Student: The target is a bacterial DUF1064 domain-containing protein: MQIPKGWQTQSKPVARSRQSKYKNKTIECDGLKFDSVKEARRYRELKILERAGEIRELQTQYVFVLAESVRFSNEPRKKPALRYVADFVYIKNGCQVVEDVKSKISRSLAEYRIKKHLMMSVHGIEILEV

The starting antibody Fv, numbered sequentially along each chain, is: VH: QVQLQESGPGLVKPSETLSLTCTVSGFSLKTYTWHWVRQAPGKGLEWLGVIFAEGFELYNTPFTSRLTISVDTSKNQFSLKLSSVTAADTAVYYCARKFFQFFDHWGQGTLVTVSS VL: EIVLTQSPDFQSVTPKEKVTITCRASQSLLNLLHWYQQKPDQSPKLLIKHVSTLNSGIPSRFSGSGSGTDFTLTINSLEAEDAATYYCQQSESLRATFGQGTKLEIK

The two are predicted to dock like this:
Amino acid sequence: MQIPKGWQTQSKPVARSRQSKYKNKTIECDGLKFDSVKEARRYRELKILERAGEIRELQTQYVFVLAESVRFSNEPRKKPALRYVADFVYIKNGCQVVEDVKSKISRSLAEYRIKKHLMMSVHGIEILEV
Amino acid sequence: QVQLQESGPGLVKPSETLSLTCTVSGFSLKTYTWHWVRQAPGKGLEWLGVIFAEGFELYNTPFTSRLTISVDTSKNQFSLKLSSVTAADTAVYYCARKFFQFFDHWGQGTLVTVSS
Amino acid sequence: EIVLTQSPDFQSVTPKEKVTITCRASQSLLNLLHWYQQKPDQSPKLLIKHVSTLNSGIPSRFSGSGSGTDFTLTINSLEAEDAATYYCQQSESLRATFGQGTKLEIK
């Protein structure tokens, strides 16, 4: 029995190809692709803050491992590690910041809530939701 | 400024329990994860385990039965106990802070010798 | 367990030379590979994070590169103070592992 694709933690685009088919297509900035206008706008805001020295070491699509890969005794394939992909990470005032640009609906999805919980319980990181 | 300092006995008899404490200043243990790493004389770095104050601990597989990491948030300290030690456990023991996914701050290290 | 294998284990080097140290992982890593420098009787010091990003205060003669399973630390004009042991570390797993180390000595 395989894990359904929706349970994998690999960084499959939450913004699947269908999101890129709409009028609000993938947005490029600085050679990076973003899944929404909101995410691209936040990136530009963060770049301004970085240039001004308010934050340092901005990265996009940063991966955290939440749980190791496992093999169930009755299954032939190992299940991949559970992962969370943060939209942005950076340093502010010497502290790590992990940002996620999510809609109100996306924040209520069970998959996101589980990952948010594990980010705190495994990494001690509270996600900044913008 | 984050500072970490290991403390504890430098000599432990075989079969007894090695016990160390890391005192953290400049930052609360309630954030980040906190790690123990050791280095036998002339050898490389060996990760022992991790603790998060409010929910998570994980040990390197060979140490699962002998190692306990604990935290005392009121003293901003975390501790290591390694039971049933042998001469193979002689090492410099480091505590470290994980920042994102790398170790940005380390204690000075403390040598623990296992000898009768 | 993710095994990191460094090469070489030991190298005697001349100042001003370019030095290359490799780290090979037993499985593919994202950018979750970091480098540390350890001088005798000192704690490890973070050198490079996320494959290629120099940590604050690290001289520009140090650089990192690689992807997948093969990673490289380069010192482009070795200085005497660079005599140390170098370790790679992966954070793809919740259980961190280090390479066995590469000791550099100055001739």

Tutor: Every structure and binding outcome here is a model's prediction, not a measurement.

Student: True or false: heavy F99Y/light L30W makes the antibody a weaker binder.

Tutor: True, it is predicted to be far weaker. In the parent, heavy F99 rests against target I91, C95 and Q96, and light L30 against target V63. The variant has no reliable pose, so contacts cannot tell us whether the added hydroxyl, the bulky tryptophan or both are responsible. The parent stays.

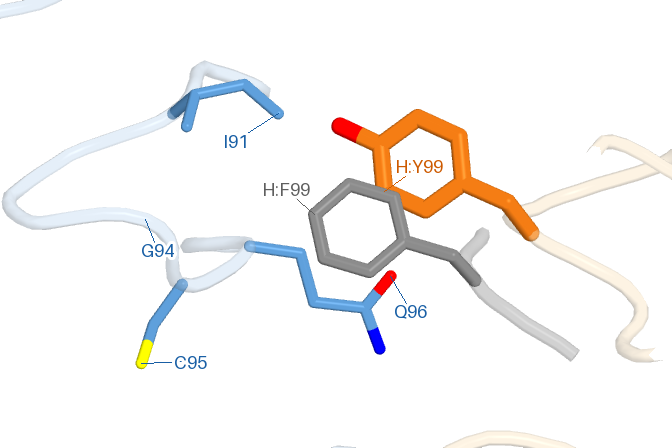
Heavy F99Y beside target I91, G94, C95 and Q96, with the old side chain gray, the new one orange and target residues blue. In every panel, a dashed line is a polar contact in that particular model; only those that persist from model to model count as bonds in the text.

Student: Describe the binding consequence of heavy T33M/light N31Q.

Tutor: Negligible, by prediction. Heavy T33 lies against target H123, and the longer methionine also reaches target V122. Light N31 grazes target Q59, while glutamine finds no lasting contact. The extra reach brings no net gain, and neither mutation is kept.

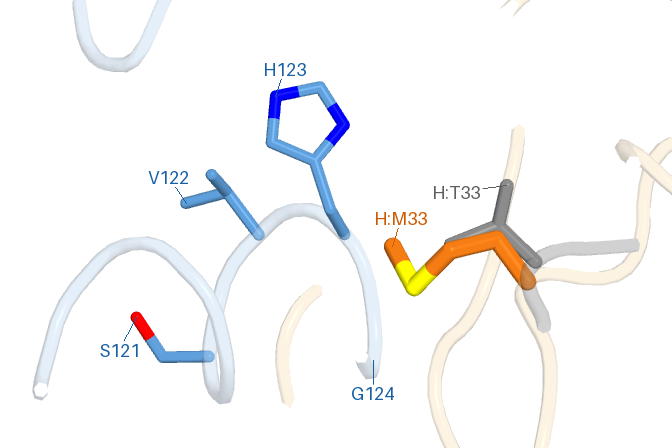
Heavy T33M near target S121, V122, H123 and G124.

Student: Identify the impact of heavy T33L/light L94D on binding strength.

Tutor: Predicted strength falls sharply, so the parent stands. Light L94 sits against target V65, E68 and V122, with a backbone hydrogen bond to E68. Aspartate would put a negative charge beside that glutamate and two valines, plausibly a poor match. But the variant cannot be placed with confidence, and replacing heavy T33 beside target H123 may also matter.

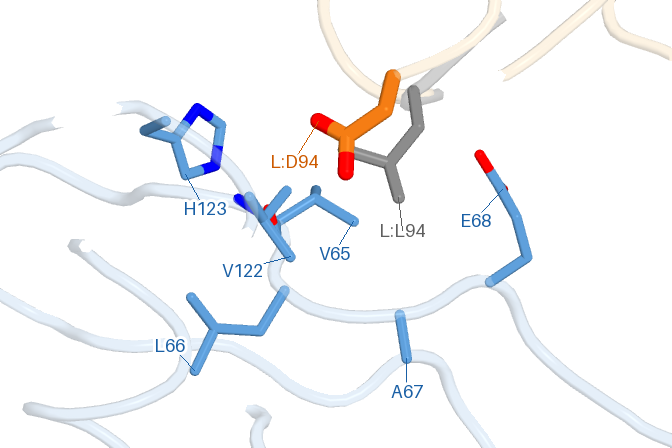
Light L94D laid onto the parent's pose, near target V65, E68 and V122.

Student: How would heavy F27L/light L30A change the interaction with the target?

Tutor: It would be expected to strengthen it, and this variant becomes the parent. Heavy F27 touches target C95 and light L30 touches target V63, but neither smaller replacement holds a steady contact. Those contacts appear dispensable, though their loss doesn't explain the gain.

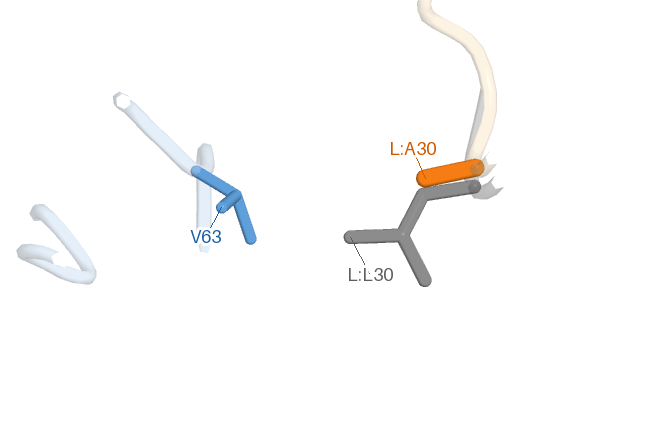
Light L30A beside target V63.

Student: I only have budget for variants that improve binding. Does heavy F99I/F100L qualify?

Tutor: It doesn't; predicted binding goes down. At heavy 99, isoleucine keeps target Q96 but loses I91 and C95. At heavy 100, leucine retains target V89 and Q96, trades V98 for I91, and adds a backbone hydrogen bond to target Y62 alongside the one to Q96. The broad rings may cover these strands better than branched side chains do. Both phenylalanines stay.

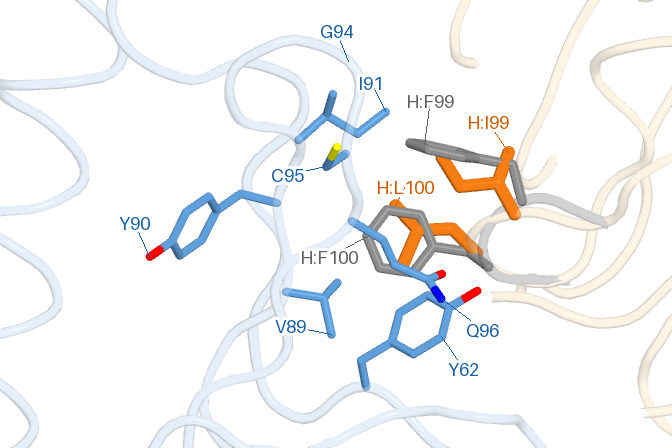
Heavy F99I/F100L near target Y62, V89, I91, C95 and Q96, with the parent laid onto the new pose.

Student: True or false: heavy F99I/light N31K weakens binding.

Tutor: True, and the computed loss is large, so both are dropped. Heavy I99 again holds only target Q96, and light K31 loses the asparagine's faint touch on target Q59. Elsewhere, heavy Y32 gains a hydrogen bond to the target Q96 backbone, while heavy Q101 loses one to target Y62. Reduced packing at heavy 99 is a recurring suspect, but neither step isolates it.

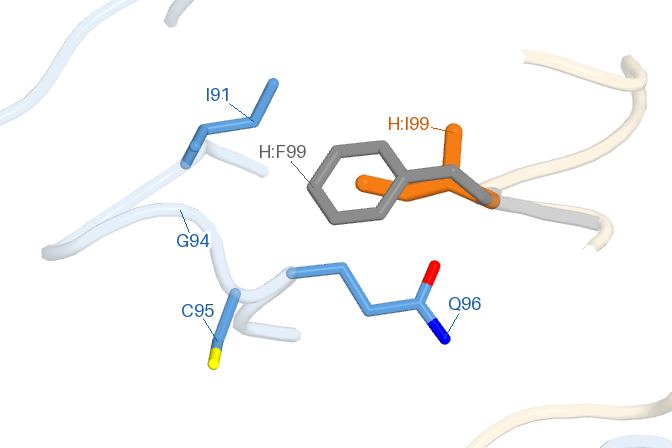
Heavy F99I with target I91, G94, C95 and Q96.

Student: Give me a verdict on the effect of heavy F100I/light N31S.

Tutor: Decline, predicted to be steep. Heavy F100 lies against target V89, Q96 and V98, and its backbone bonds to Q96. Isoleucine branches close to the backbone and may fit poorly there. With no dependable pose and light N31 also changed, that remains a guess. The parent is unchanged.

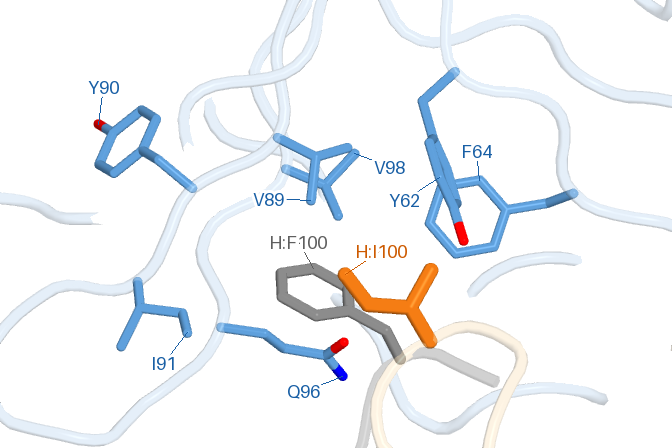
Heavy F100I among target Y62, F64, V89, Q96 and V98.

Student: What impact does heavy T31S/F52S have on binding strength?

Tutor: Modelled strength increases, and both mutations carry forward. The heavy F52 ring contacts target M120, S121 and G124; serine instead hydrogen-bonds to the S121 backbone. Heavy S31 brushes target G124, where threonine has no steady contact. Heavy Y32 gains a backbone-to-backbone bond with target G124, and heavy E54 settles against target M120 and S121, although heavy Q101 loses its bond to target Y62. Smaller side chains may let these loops sit closer to the helix end, but the credit belongs to the pair.

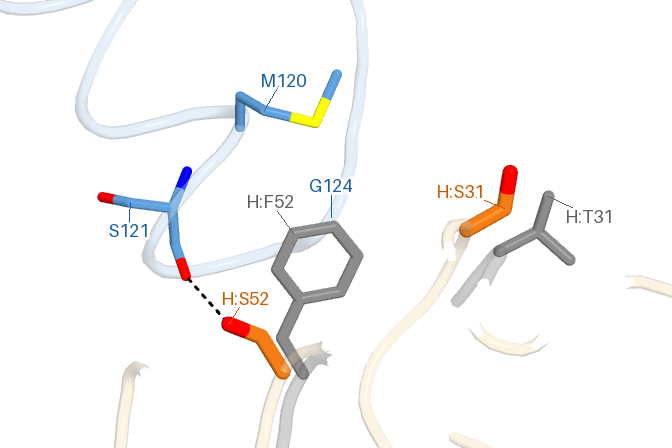
Heavy T31S/F52S beside target M120, S121 and G124.

Student: How would heavy E54V/light A30Y alter the interaction?

Tutor: It likely wouldn't, according to the prediction. Heavy V54 keeps target S121 but gives up M120, while heavy F56 picks up S121. Light Y30 just reaches target P4, whereas alanine has no stable partner. These look like minor trades, and the parent is retained.

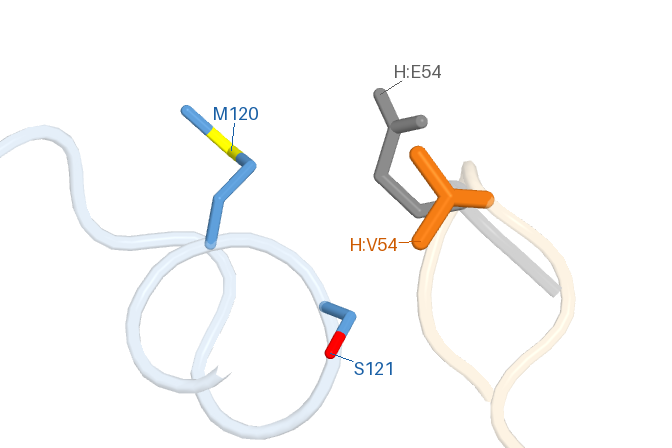
Heavy E54V next to target M120 and S121.

Student: My budget covers only improvements. Does heavy K98I/light L94V make the cut?

Tutor: It doesn't; expected binding drops a long way. Light V94 keeps target V65 and E68 but, being shorter than leucine, may be unable to reach V122, which it no longer touches. Heavy I98 loses the lysine's slight contact with target H123. The pose also shifts, adding hydrogen bonds to target Y62 and parting heavy F99 from target G94, so the cause is hard to localize.

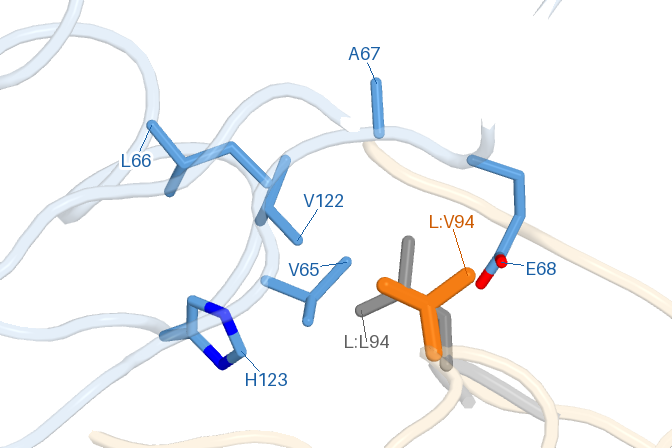
Light L94V with target V65, E68, V122 and H123.

Student: True or false: heavy S31A/F99L gives a weaker binder.

Tutor: True, it is modelled as weaker and is not kept. At heavy 31, alanine skims target G124 just as serine does. Heavy F99 spans target I91, G94, C95 and Q96, while leucine meets only Q96. Heavy Q101 also loses target F64, and light H50 its hydrogen bond to target Q59. The missing ring is a plausible cause, though untested alone.

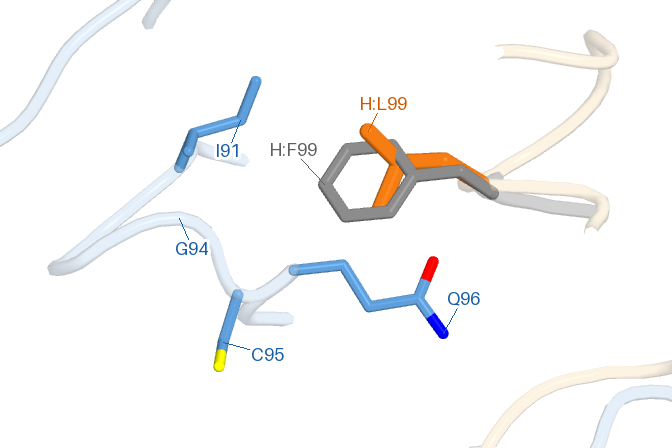
Heavy F99L near target I91, G94, C95 and Q96.

Student: Sum up heavy F56S/F99W.

Tutor: Decline, and a large one in the model. Heavy W99 touches the same target residues as phenylalanine. Heavy S56 gives up the ring's packing on target V122 and merely grazes S121, while heavy E54 loses target S121. Uncovering that valine may be costly, or tryptophan may fit awkwardly despite its contacts. The parent stays.

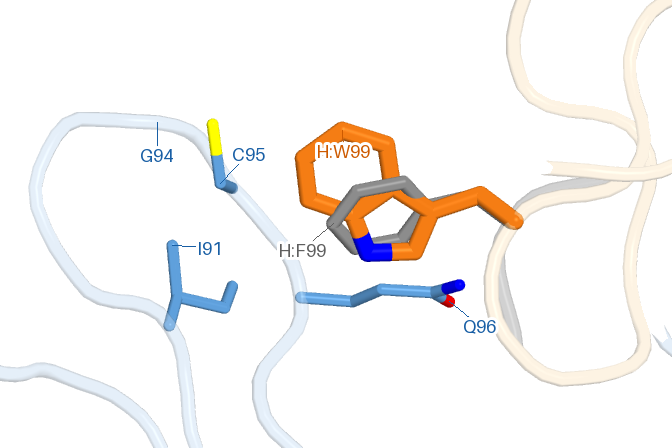
Heavy F99W alongside target I91, G94, C95 and Q96.

Student: Identify what light N31F/L94R does to binding strength.

Tutor: Computed strength decreases greatly, so neither mutation is adopted. Light F31 leans on target Y62 instead of brushing Q59. Light R94 keeps the backbone bond to target E68, adds a salt bridge with it and touches A67, but loses target V65 and V122. The new contacts may not repay that lost nonpolar packing.

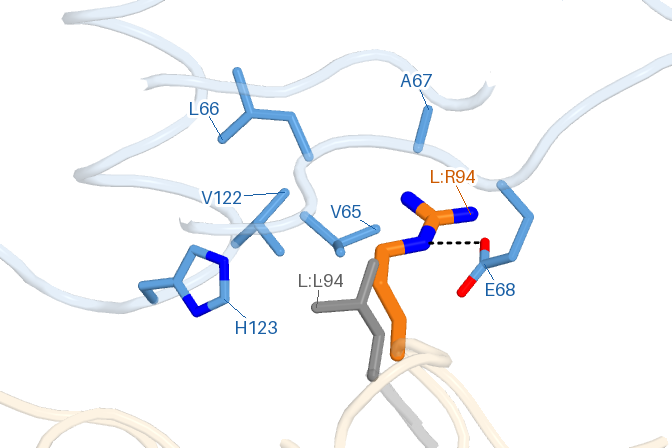
Light L94R near target V65, A67, E68 and V122.

Student: How would heavy S52I/light S93R affect the interaction?

Tutor: It is predicted to weaken it. Light R93 replaces serine's hydrogen bond to target E68 with packing and a salt bridge. Heavy I52 touches target S121 but has no hydroxyl to bond with its backbone. Heavy Y32 loses its bond to target G124 and heavy E54 its hold on target M120 and S121, while heavy Q101 regains its bond to target Y62. This undoes the rearrangement seen with heavy T31S/F52S, suggesting that bulk at heavy 52 holds the loops away. The parent stands.

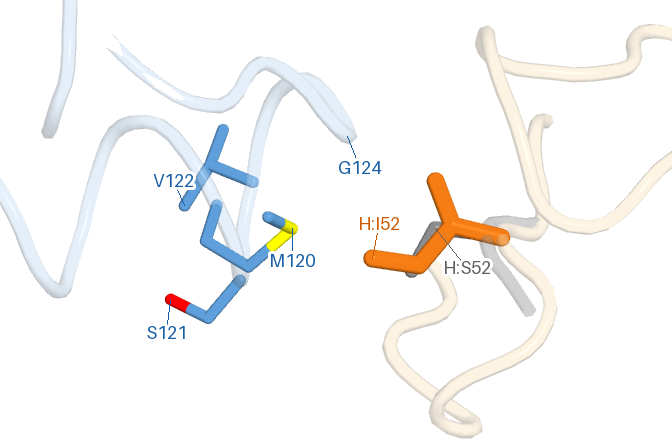
Heavy S52I near target M120, S121, V122 and G124, with the parent laid onto the new pose.

Student: Which design comes out best overall?

Tutor: The one carrying heavy F27L/T31S/F52S and light L30A, predicted to bind better than the start and with a confidently modelled interface: VH: QVQLQESGPGLVKPSETLSLTCTVSGLSLKSYTWHWVRQAPGKGLEWLGVISAEGFELYNTPFTSRLTISVDTSKNQFSLKLSSVTAADTAVYYCARKFFQFFDHWGQGTLVTVSS VL: EIVLTQSPDFQSVTPKEKVTITCRASQSLANLLHWYQQKPDQSPKLLIKHVSTLNSGIPSRFSGSGSGTDFTLTINSLEAEDAATYYCQQSESLRATFGQGTKLEIK

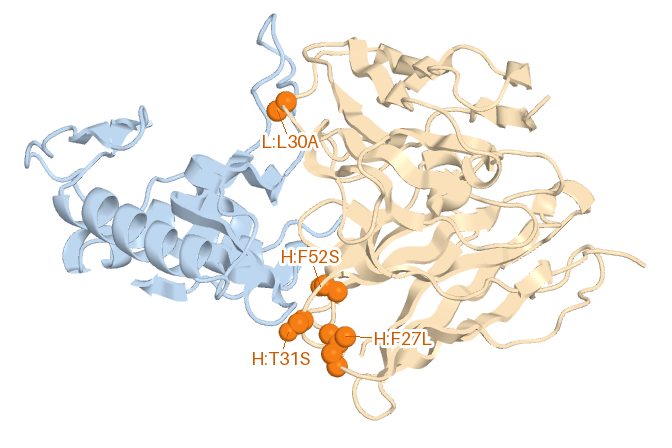
The whole final complex, with the target pale blue, the binder pale orange and side chains that differ from the start as orange spheres.

Student: What does this target want from a binder?

Tutor: The predictions favor phenylalanines at heavy 99 and 100, covering the strands around target V89, I91, C95 and Q96. They favor leucine at light 94, bridging target V65 and V122, with heavy F56 also on V122. At heavy 52, they favor a small hydrogen-bonding side chain facing the target S121 backbone.

A polar network surrounds that packing: heavy Q101 bonds to the target V63 backbone, light H50 to target Q59 and Y62, and light S93 to target E68, while light K49 and E92 form salt bridges with target E57 and R83, respectively. Of these, only light S93 is ever varied.

Variants with other residues at heavy 99 or 100, a charged or shorter side chain at light 94, or more bulk at heavy 52 all fare worse, and new salt bridges to target E68 bring no rescue. Because every step pairs two mutations, each single-position preference remains an inference.